# An antibody Fv against acyl carrier protein

The starting design is an antibody Fv that sits on an acyl carrier protein (ACP) from Mycoplasmatota, using loops from both of its chains.

Target sequence: MENVKAKIIENFTRLARKKVVETDVVKDLKIDSLDLAEIIVLAEEEFNISISDQELMQIVTVQDVVDLVLSKV

Starting design: VH: EVKLVESGGGLVKPGGSLKLSCAASGFDISDNKMSWVRQTPEKRLEWVVSISSSGSILYLDSVKGRFTVSRDNARNILYLQMTSLRSEDTAMYFCARDGGLDPDAEQGMDVWGAGTSVTVSS VL: DVLMTQTPLSLPVSLGDQASISCRSSQTFPDNNILYSFDWFLQKPGQSPKLLIYKISNRASGVPDRFSGSGSGTDFTLKISRVEAEDLGVYYCFQGFLHSGTFGGGTKLEIK

Structure prediction before any mutation:
Amino acid sequence: MENVKAKIIENFTRLARKKVVETDVVKDLKIDSLDLAEIIVLAEEEFNISISDQELMQIVTVQDVVDLVLSKV
Amino acid sequence: EVKLVESGGGLVKPGGSLKLSCAASGFDISDNKMSWVRQTPEKRLEWVVSISSSGSILYLDSVKGRFTVSRDNARNILYLQMTSLRSEDTAMYFCARDGGLDPDAEQGMDVWGAGTSVTVSS
Amino acid sequence: DVLMTQTPLSLPVSLGDQASISCRSSQTFPDNNILYSFDWFLQKPGQSPKLLIYKISNRASGVPDRFSGSGSGTDFTLKISRVEAEDLGVYYCFQGFLHSGTFGGGTKLEIK
Repeated sequence: MENVKAKIIENFTRLARKKVVETDVVKDLKIDSLDLAEIIVLAEEEFNISISDQELMQIVTVQDVVDLVLSKV
Repeated sequence: EVKLVESGGGLVKPGGSLKLSCAASGFDISDNKMSWVRQTPEKRLEWVVSISSSGSILYLDSVKGRFTVSRDNARNILYLQMTSLRSEDTAMYFCARDGGLDPDAEQGMDVWGAGTSVTVSS
Repeated sequence: DVLMTQTPLSLPVSLGDQASISCRSSQTFPDNNILYSFDWFLQKPGQSPKLLIYKISNRASGVPDRFSGSGSGTDFTLKISRVEAEDLGVYYCFQGFLHSGTFGGGTKLEIK
């Protein structure tokens, strides 16, 4: 739980190259769509989950990514 | 002037290797997502690989493990190392700038080179 | 894998005609998702592809306003309101999600 949130924020921070908090809107972080795809793949591998395209379409904030991953662990 | 120039194509036997280069001018490849796209003799276009400014990479499944994209940011050159080449890899290979850094301003593959020809034949 | 069915394969026109080219995707995506792209390209004879439309309906820099893109879900259309000689060539649609992308098979716009 804390591990999930911390890991996801760490990956967003690395790719956005600035401080990221869970309430940030993903599109405002100015990372490209390939970088976002990498974050999703890393989460799938780290937490041994599978995220569907339909679930990805609902993401607006960093917290949405965290909640999605938590719903599947 | 924004420009991409591919080189390194040629004739190679199945199982062989080639390394393609794409020299960029007028912008820094380090700031941009870059892609390789190929066009078969039948004129079909096929996306091959993209590399983001941060180094995230995604390959077409059929080339995974055989092709490696890389870049030399200091020389402003994108590379495609191809190994274990097959007849279906025969194509004109283009490099392309794949939009800007801003996700809201992503404009797809807005700059293309003229391509370099790869023929894989016995 | 996403399949892109582009129709027609060949579109003969007279100069000044309206032209319409369709692409159908095997998968449906919301048109306002930042992970999703749907683009149109023109490849003139002897040239590399050139971006015409990105994100379904946005014209790329320098593209005349006689080109328009539309669509949603699985069905996408490129329209040319008045075909000019410089518009001749092969048109390709492209759909990307997470930058795993698929081109349509192409539509050749030619003078009848």

Numbering runs sequentially along each chain rather than following an antibody scheme. Binder residues are marked VH or VL, and unmarked residues belong to the target. All structures and binding effects here are computed, not measured.

VH surrounds L34, with serines in CDR-H2 hydrogen bonding to D35 and E38, while CDR-H3 reaches K30. VL covers a largely nonpolar surface that includes L36, A37, L56 and M57. Each trial mutates the baseline, the best design so far.

## CDR-H1, CDR-H2 and the surface around L34

Trial 1 makes VH K33R in CDR-H1, where the lysine packs against L34. Predicted affinity rises, and the mutation enters the baseline. The arginine keeps the L34 contact and adds a salt bridge to D32, while VH S52 and VH S56 gain packing on D32 and D35, respectively. Both lysine and arginine are positive, so the advantage probably lies in the reach and broad hydrogen-bonding tip of arginine.

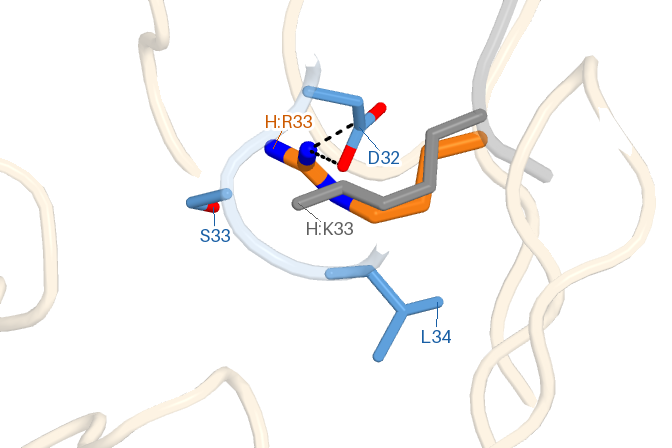
VH K33R beside target D32, S33 and L34, with the old side chain in gray, the new one in orange and target residues in blue. Each close-up shows one of several predicted models, with close polar atoms joined by dashes; the text goes by what most predictions agree on, which may be fewer bonds.

Trial 2 combines VH S52P/P103E with VL L35I. VH S52 packs on D32 and L34 and hydrogen bonds to D35, VH P103 rests against K30, and VL L35 touches L36. Predicted affinity falls sharply, and the set is discarded. The model cannot place this binder with confidence, so there are no new contacts to read. Losing the serine hydroxyl and constraining CDR-H2 with proline is a plausible cause, but the other mutations may share the blame.

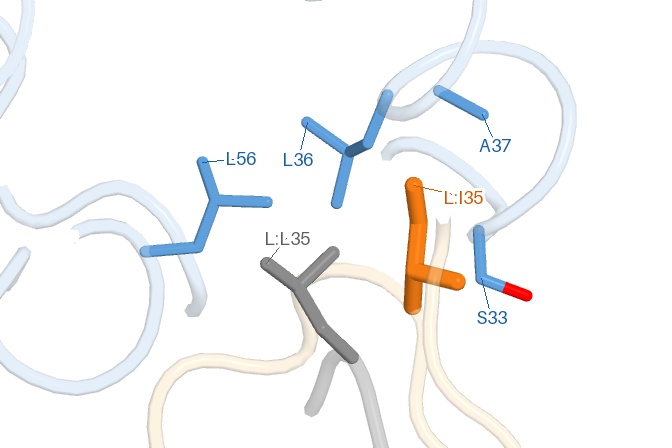
VL L35I with target S33, L36, A37 and L56.

Trial 3 makes VH S56Q. This CDR-H2 serine lies against L34, D35 and E38 and hydrogen bonds to both acids. The mutation is predicted to be harmful, so serine stays. Glutamine touches the same residues but forms neither hydrogen bond. Its amide is a capable donor, yet the longer side chain probably carries it beyond the spot that the short hydroxyl occupies.

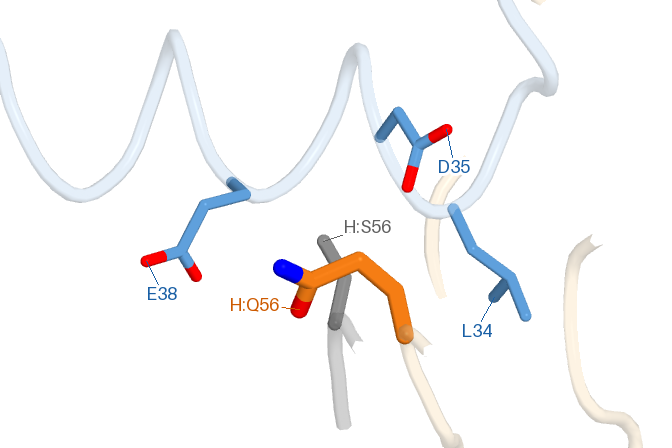
VH S56Q with target L34, D35 and E38.

## The light-chain loops near L56 and M57

Trial 4 makes VL F97L in CDR-L3, replacing a ring that packs on D53 and L56. Predicted affinity is essentially unchanged, and the baseline stands. The leucine has no persistent contact with the target, although neighboring VL L98 now touches L36. Either the ring contributes little or the neighbor makes up for its loss.

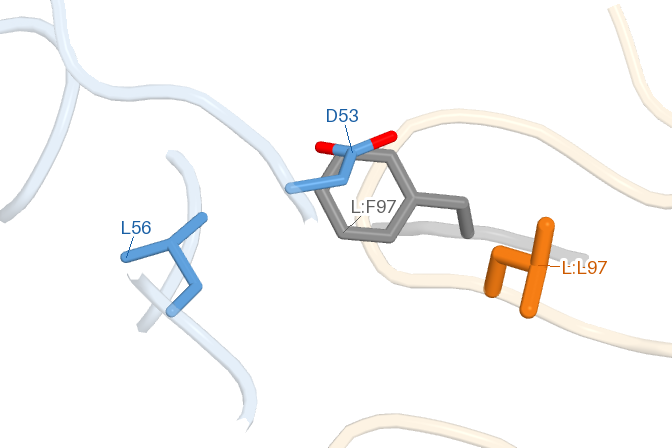
VL F97L with target D53 and L56.

Trial 5 shortens that neighbor with VL L98V. The leucine lies against A37 and L56. The change is predicted to be harmless, but brings no gain and is not kept. Valine retains both contacts and adds I40. Elsewhere, VL H99 gains a hydrogen bond to D53 and VH S52 loses its packing on D32. This nonpolar patch appears to accommodate a smaller side chain through modest rearrangement.

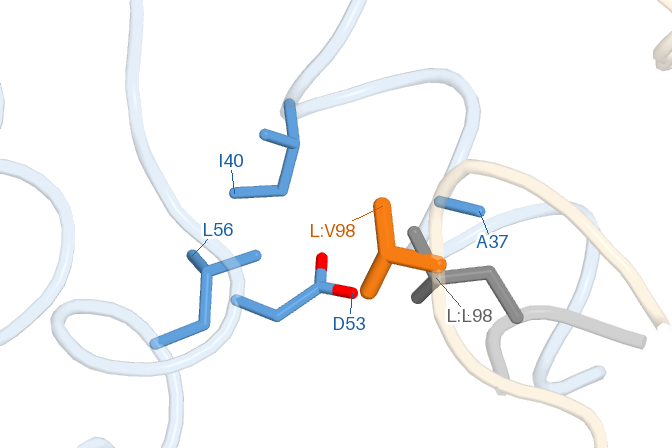
VL L98V with target A37, I40, D53 and L56.

Trial 6 introduces VL P30F/N33M/F97K. In the baseline, VL P30 packs on M57, VL N33 hydrogen bonds to the backbone of L56 and M57, and VL F97 touches D53 and L56. Predicted affinity holds about level, and none of the mutations is retained. The new phenylalanine still meets M57, the methionine makes no lasting contact, and the lysine forms a salt bridge with D53. The charge pair may offset the lost hydrogen bonds, or all of these contacts may be minor.

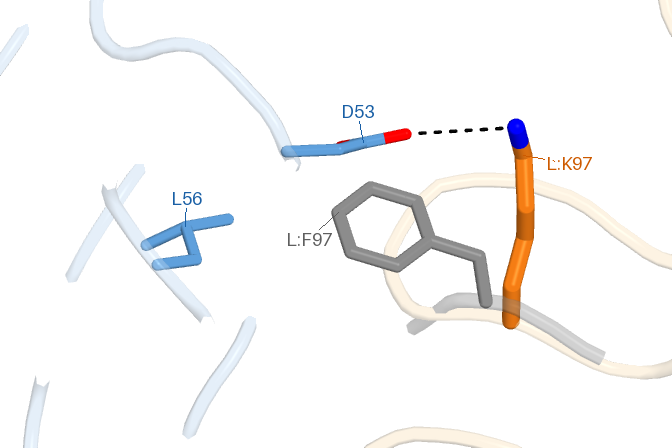
VL F97K with target D53 and L56.

Trial 7 places a polar group at the leucine that touches A37 and L56, with VL L98T. This is predicted to be neutral, so leucine remains. Like valine, which it resembles in shape, threonine packs on A37, I40 and L56. VL H99 gains a hydrogen bond to E44, while VH S52 loses D32 and VL F97 loses L56. A compact branched side chain seems sufficient here, even with a hydroxyl.

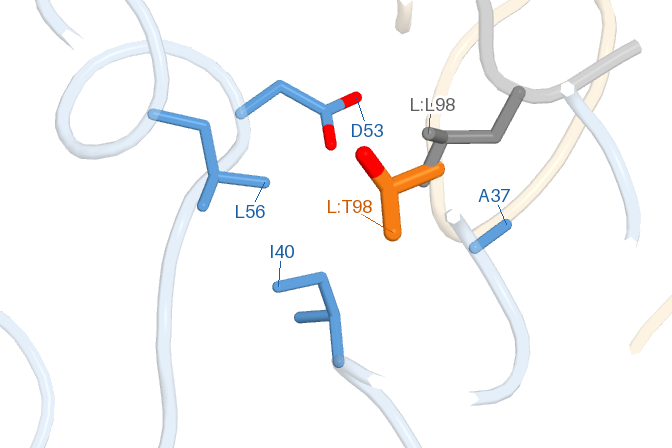
VL L98T with target A37, I40, D53 and L56.

Trial 8 makes VL Q27Y in CDR-L1, where the glutamine touches M57. Predicted affinity hardly moves, and the tyrosine is left out. Its ring packs on both D53 and M57, and VL L98 picks up L36, but VL I34 loses L36 and VL F97 loses L56. The larger residue seems to redistribute packing without improving it.

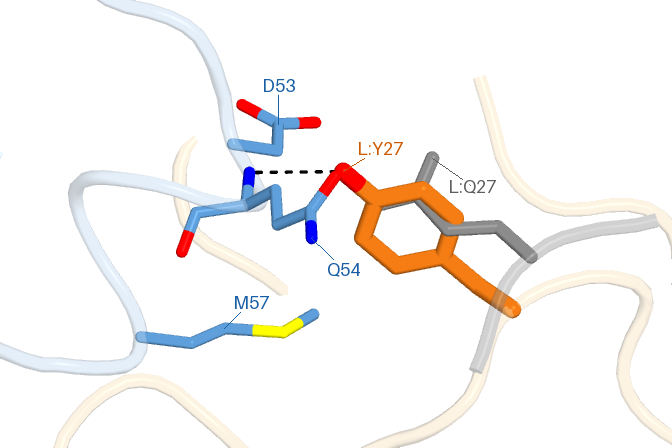
VL Q27Y with target D53, Q54 and M57.

Trial 9 enlarges another CDR-L1 residue that lies against M57, with VL Y36W. The substitution is predicted to be harmless and no more, so the baseline is unchanged. Tryptophan makes no consistent target contact. Several other VL residues border M57, which may explain why this one is dispensable.

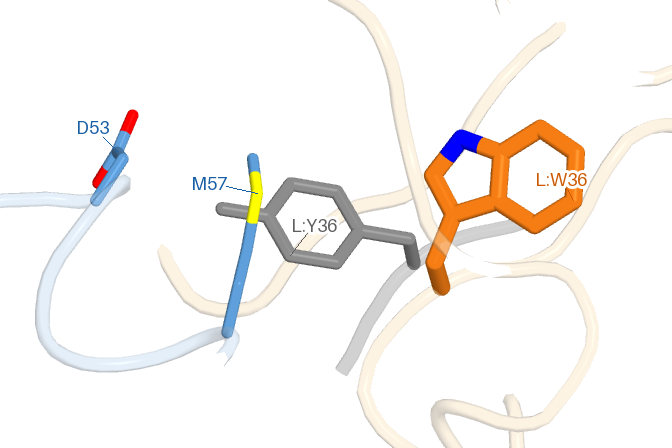
VL Y36W with target D53 and M57.

## CDR-H3 and the base of CDR-H2

Trial 10 makes VH P103K, replacing the proline that rests on K30. There is no appreciable change in predicted affinity, and proline is kept. The lysine only grazes K30, and VH S52 loses its contact with D32. A flexible side chain can presumably keep away from a like charge. The result also suggests that losing this proline does not by itself explain trial 2, although glutamate could behave differently.

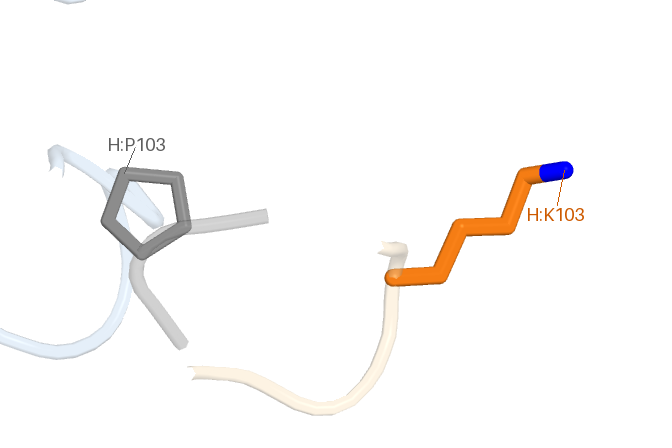
VH P103K, with the old binder laid onto the new pose and no target residue close enough to draw.

Trial 11 trims a residue that only brushes L34, with VH I51V. Predicted affinity stays about the same, and the mutation is not adopted. Valine is just as marginal a contact, and across the interface VL F97 loses L56. Removing a methyl group so peripheral to the target probably changes little.

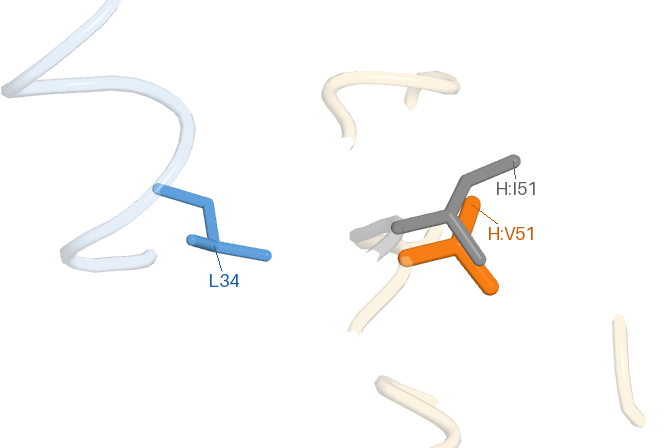
VH I51V with target L34.

## Charge and packing across VH and VL

Trial 12 combines VH R33E with VL N33D/I34D. VH R33 pairs with D32 and packs on L34, VL N33 hydrogen bonds to the backbone of L56 and M57, and VL I34 packs on V26, K27 and L36. The combination is predicted to be severely harmful and is rejected. No reliable pose emerges. Glutamate would face the negative D32, and the aspartates would put charge beside backbone carbonyls and nonpolar side chains. Any of these could contribute on a target that is already acidic.

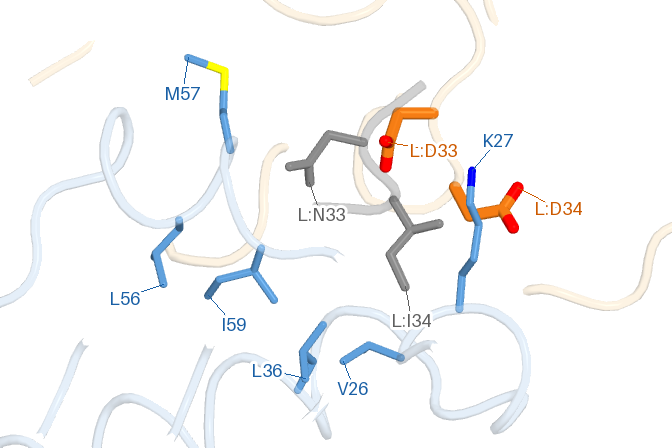
VL N33D/I34D with target V26, K27, L36, L56, M57 and I59.

Trial 13 makes VH R33L/S52K/S56L. All three original residues touch L34; the arginine also forms the D32 salt bridge, both serines hydrogen bond to D35, and VH S56 bonds to E38 as well. Predicted affinity falls steeply, so the baseline is retained. The model gives no trustworthy placement. The likely explanation is that the mutations dismantle the polar network and crowd its site, in line with trials 1 and 3. Adding a lysine near the acids does not rescue the set.

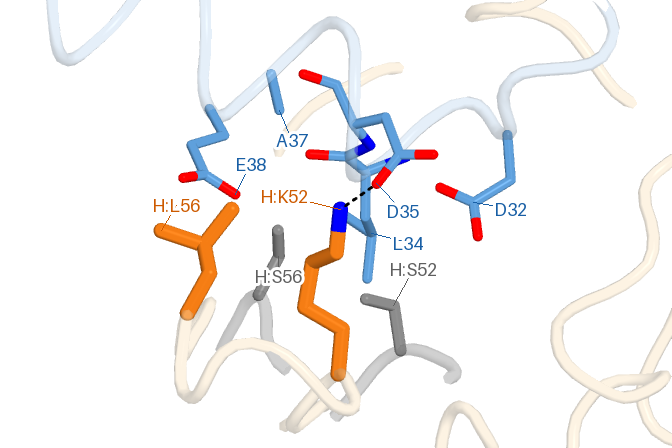
VH S52K/S56L with target D32, L34, D35, A37 and E38.

Trial 14 joins VH S54R with VL T28I/L98I. VH S54 hydrogen bonds to D35, VL T28 barely reaches M57, and VL L98 packs on A37 and L56. Together the mutations are predicted to be helpful, and all three are carried forward. The arginine gives up the hydrogen bond and packs on D35 and R17, despite sharing the charge of R17. VL I28 remains marginal, and VL I98 keeps the contacts of leucine. VL H99 gains a hydrogen bond to D53, while VL I34 loses L36 and VL F97 loses L56. Broader packing by the arginine may help, but no mutation can be credited separately.

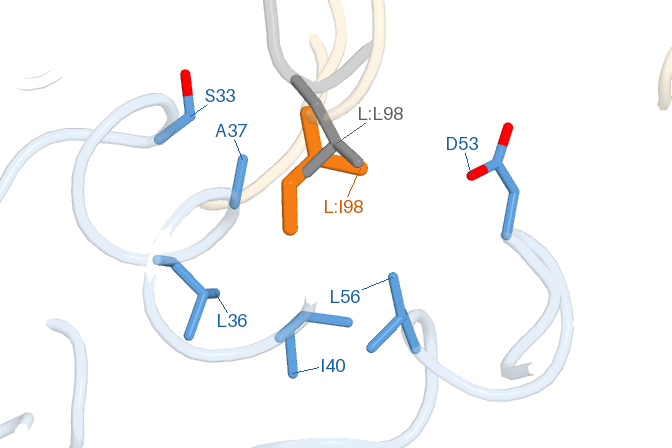
VL L98I with target S33, L36, A37, I40, D53 and L56.

## The flank of CDR-L3

Trial 15 makes VL G101H, at a glycine with no persistent target contact. Predicted affinity rises, and this design becomes the baseline. The histidine has no persistent contact either. Elsewhere, VH S50 gains packing on L34, VL Q27 on M57 and VL F97 on L56, while VL Q27 loses a hydrogen bond to D53 and VL L35 loses L56. The contacts offer no direct explanation; replacing a flexible glycine may alter the loop or how the two chains sit together.

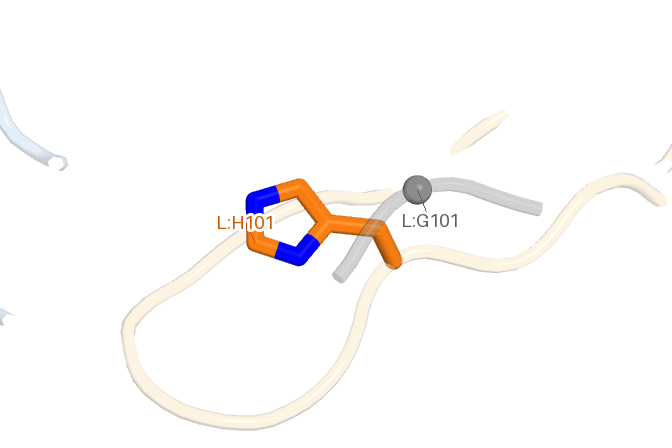
VL G101H, with no target residue close enough to draw.

## The assembled interface

The best design overall carries VH K33R/S54R and VL T28I/L98I/G101H. Its predicted affinity is far above that of the starting design, although the modelled interface is only moderately confident.

Final design: VH: EVKLVESGGGLVKPGGSLKLSCAASGFDISDNRMSWVRQTPEKRLEWVVSISSRGSILYLDSVKGRFTVSRDNARNILYLQMTSLRSEDTAMYFCARDGGLDPDAEQGMDVWGAGTSVTVSS VL: DVLMTQTPLSLPVSLGDQASISCRSSQIFPDNNILYSFDWFLQKPGQSPKLLIYKISNRASGVPDRFSGSGSGTDFTLKISRVEAEDLGVYYCFQGFIHSHTFGGGTKLEIK

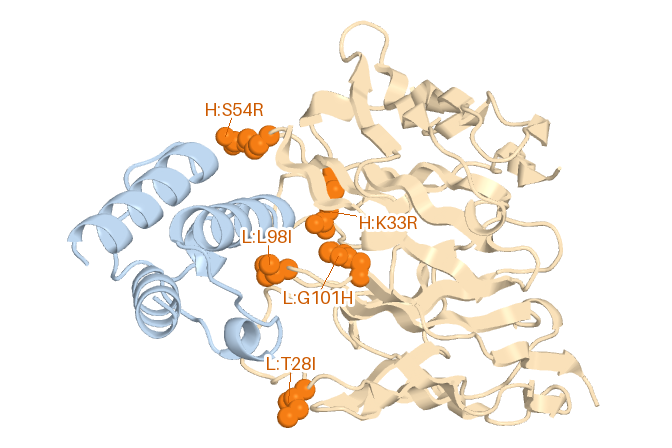
The whole final complex, with the target in pale blue, the binder in pale orange and side chains that differ from the start as orange spheres.

The predictions favor a binder that packs around L34 while satisfying the acids beside it. That means arginine at VH 33 for D32, and a small hydroxyl at VH 56 for D35 and E38. Serine at VH 52 also looks worth keeping for D35, though it is only replaced in combinations. Arginine fits at VH 54, with its individual benefit unresolved.

On the VL side, the predictions accept a branched side chain at VL 98 against A37, I40 and L56, and favor histidine over glycine at VL 101. The residues around M57 and D53 tolerate varied chemistry, but extra bulk alone brings no predicted gain. The changes to avoid are larger side chains at VH 56 and combinations that strip the polar contacts around L34 or put acids at VH 33, VL 33 and VL 34.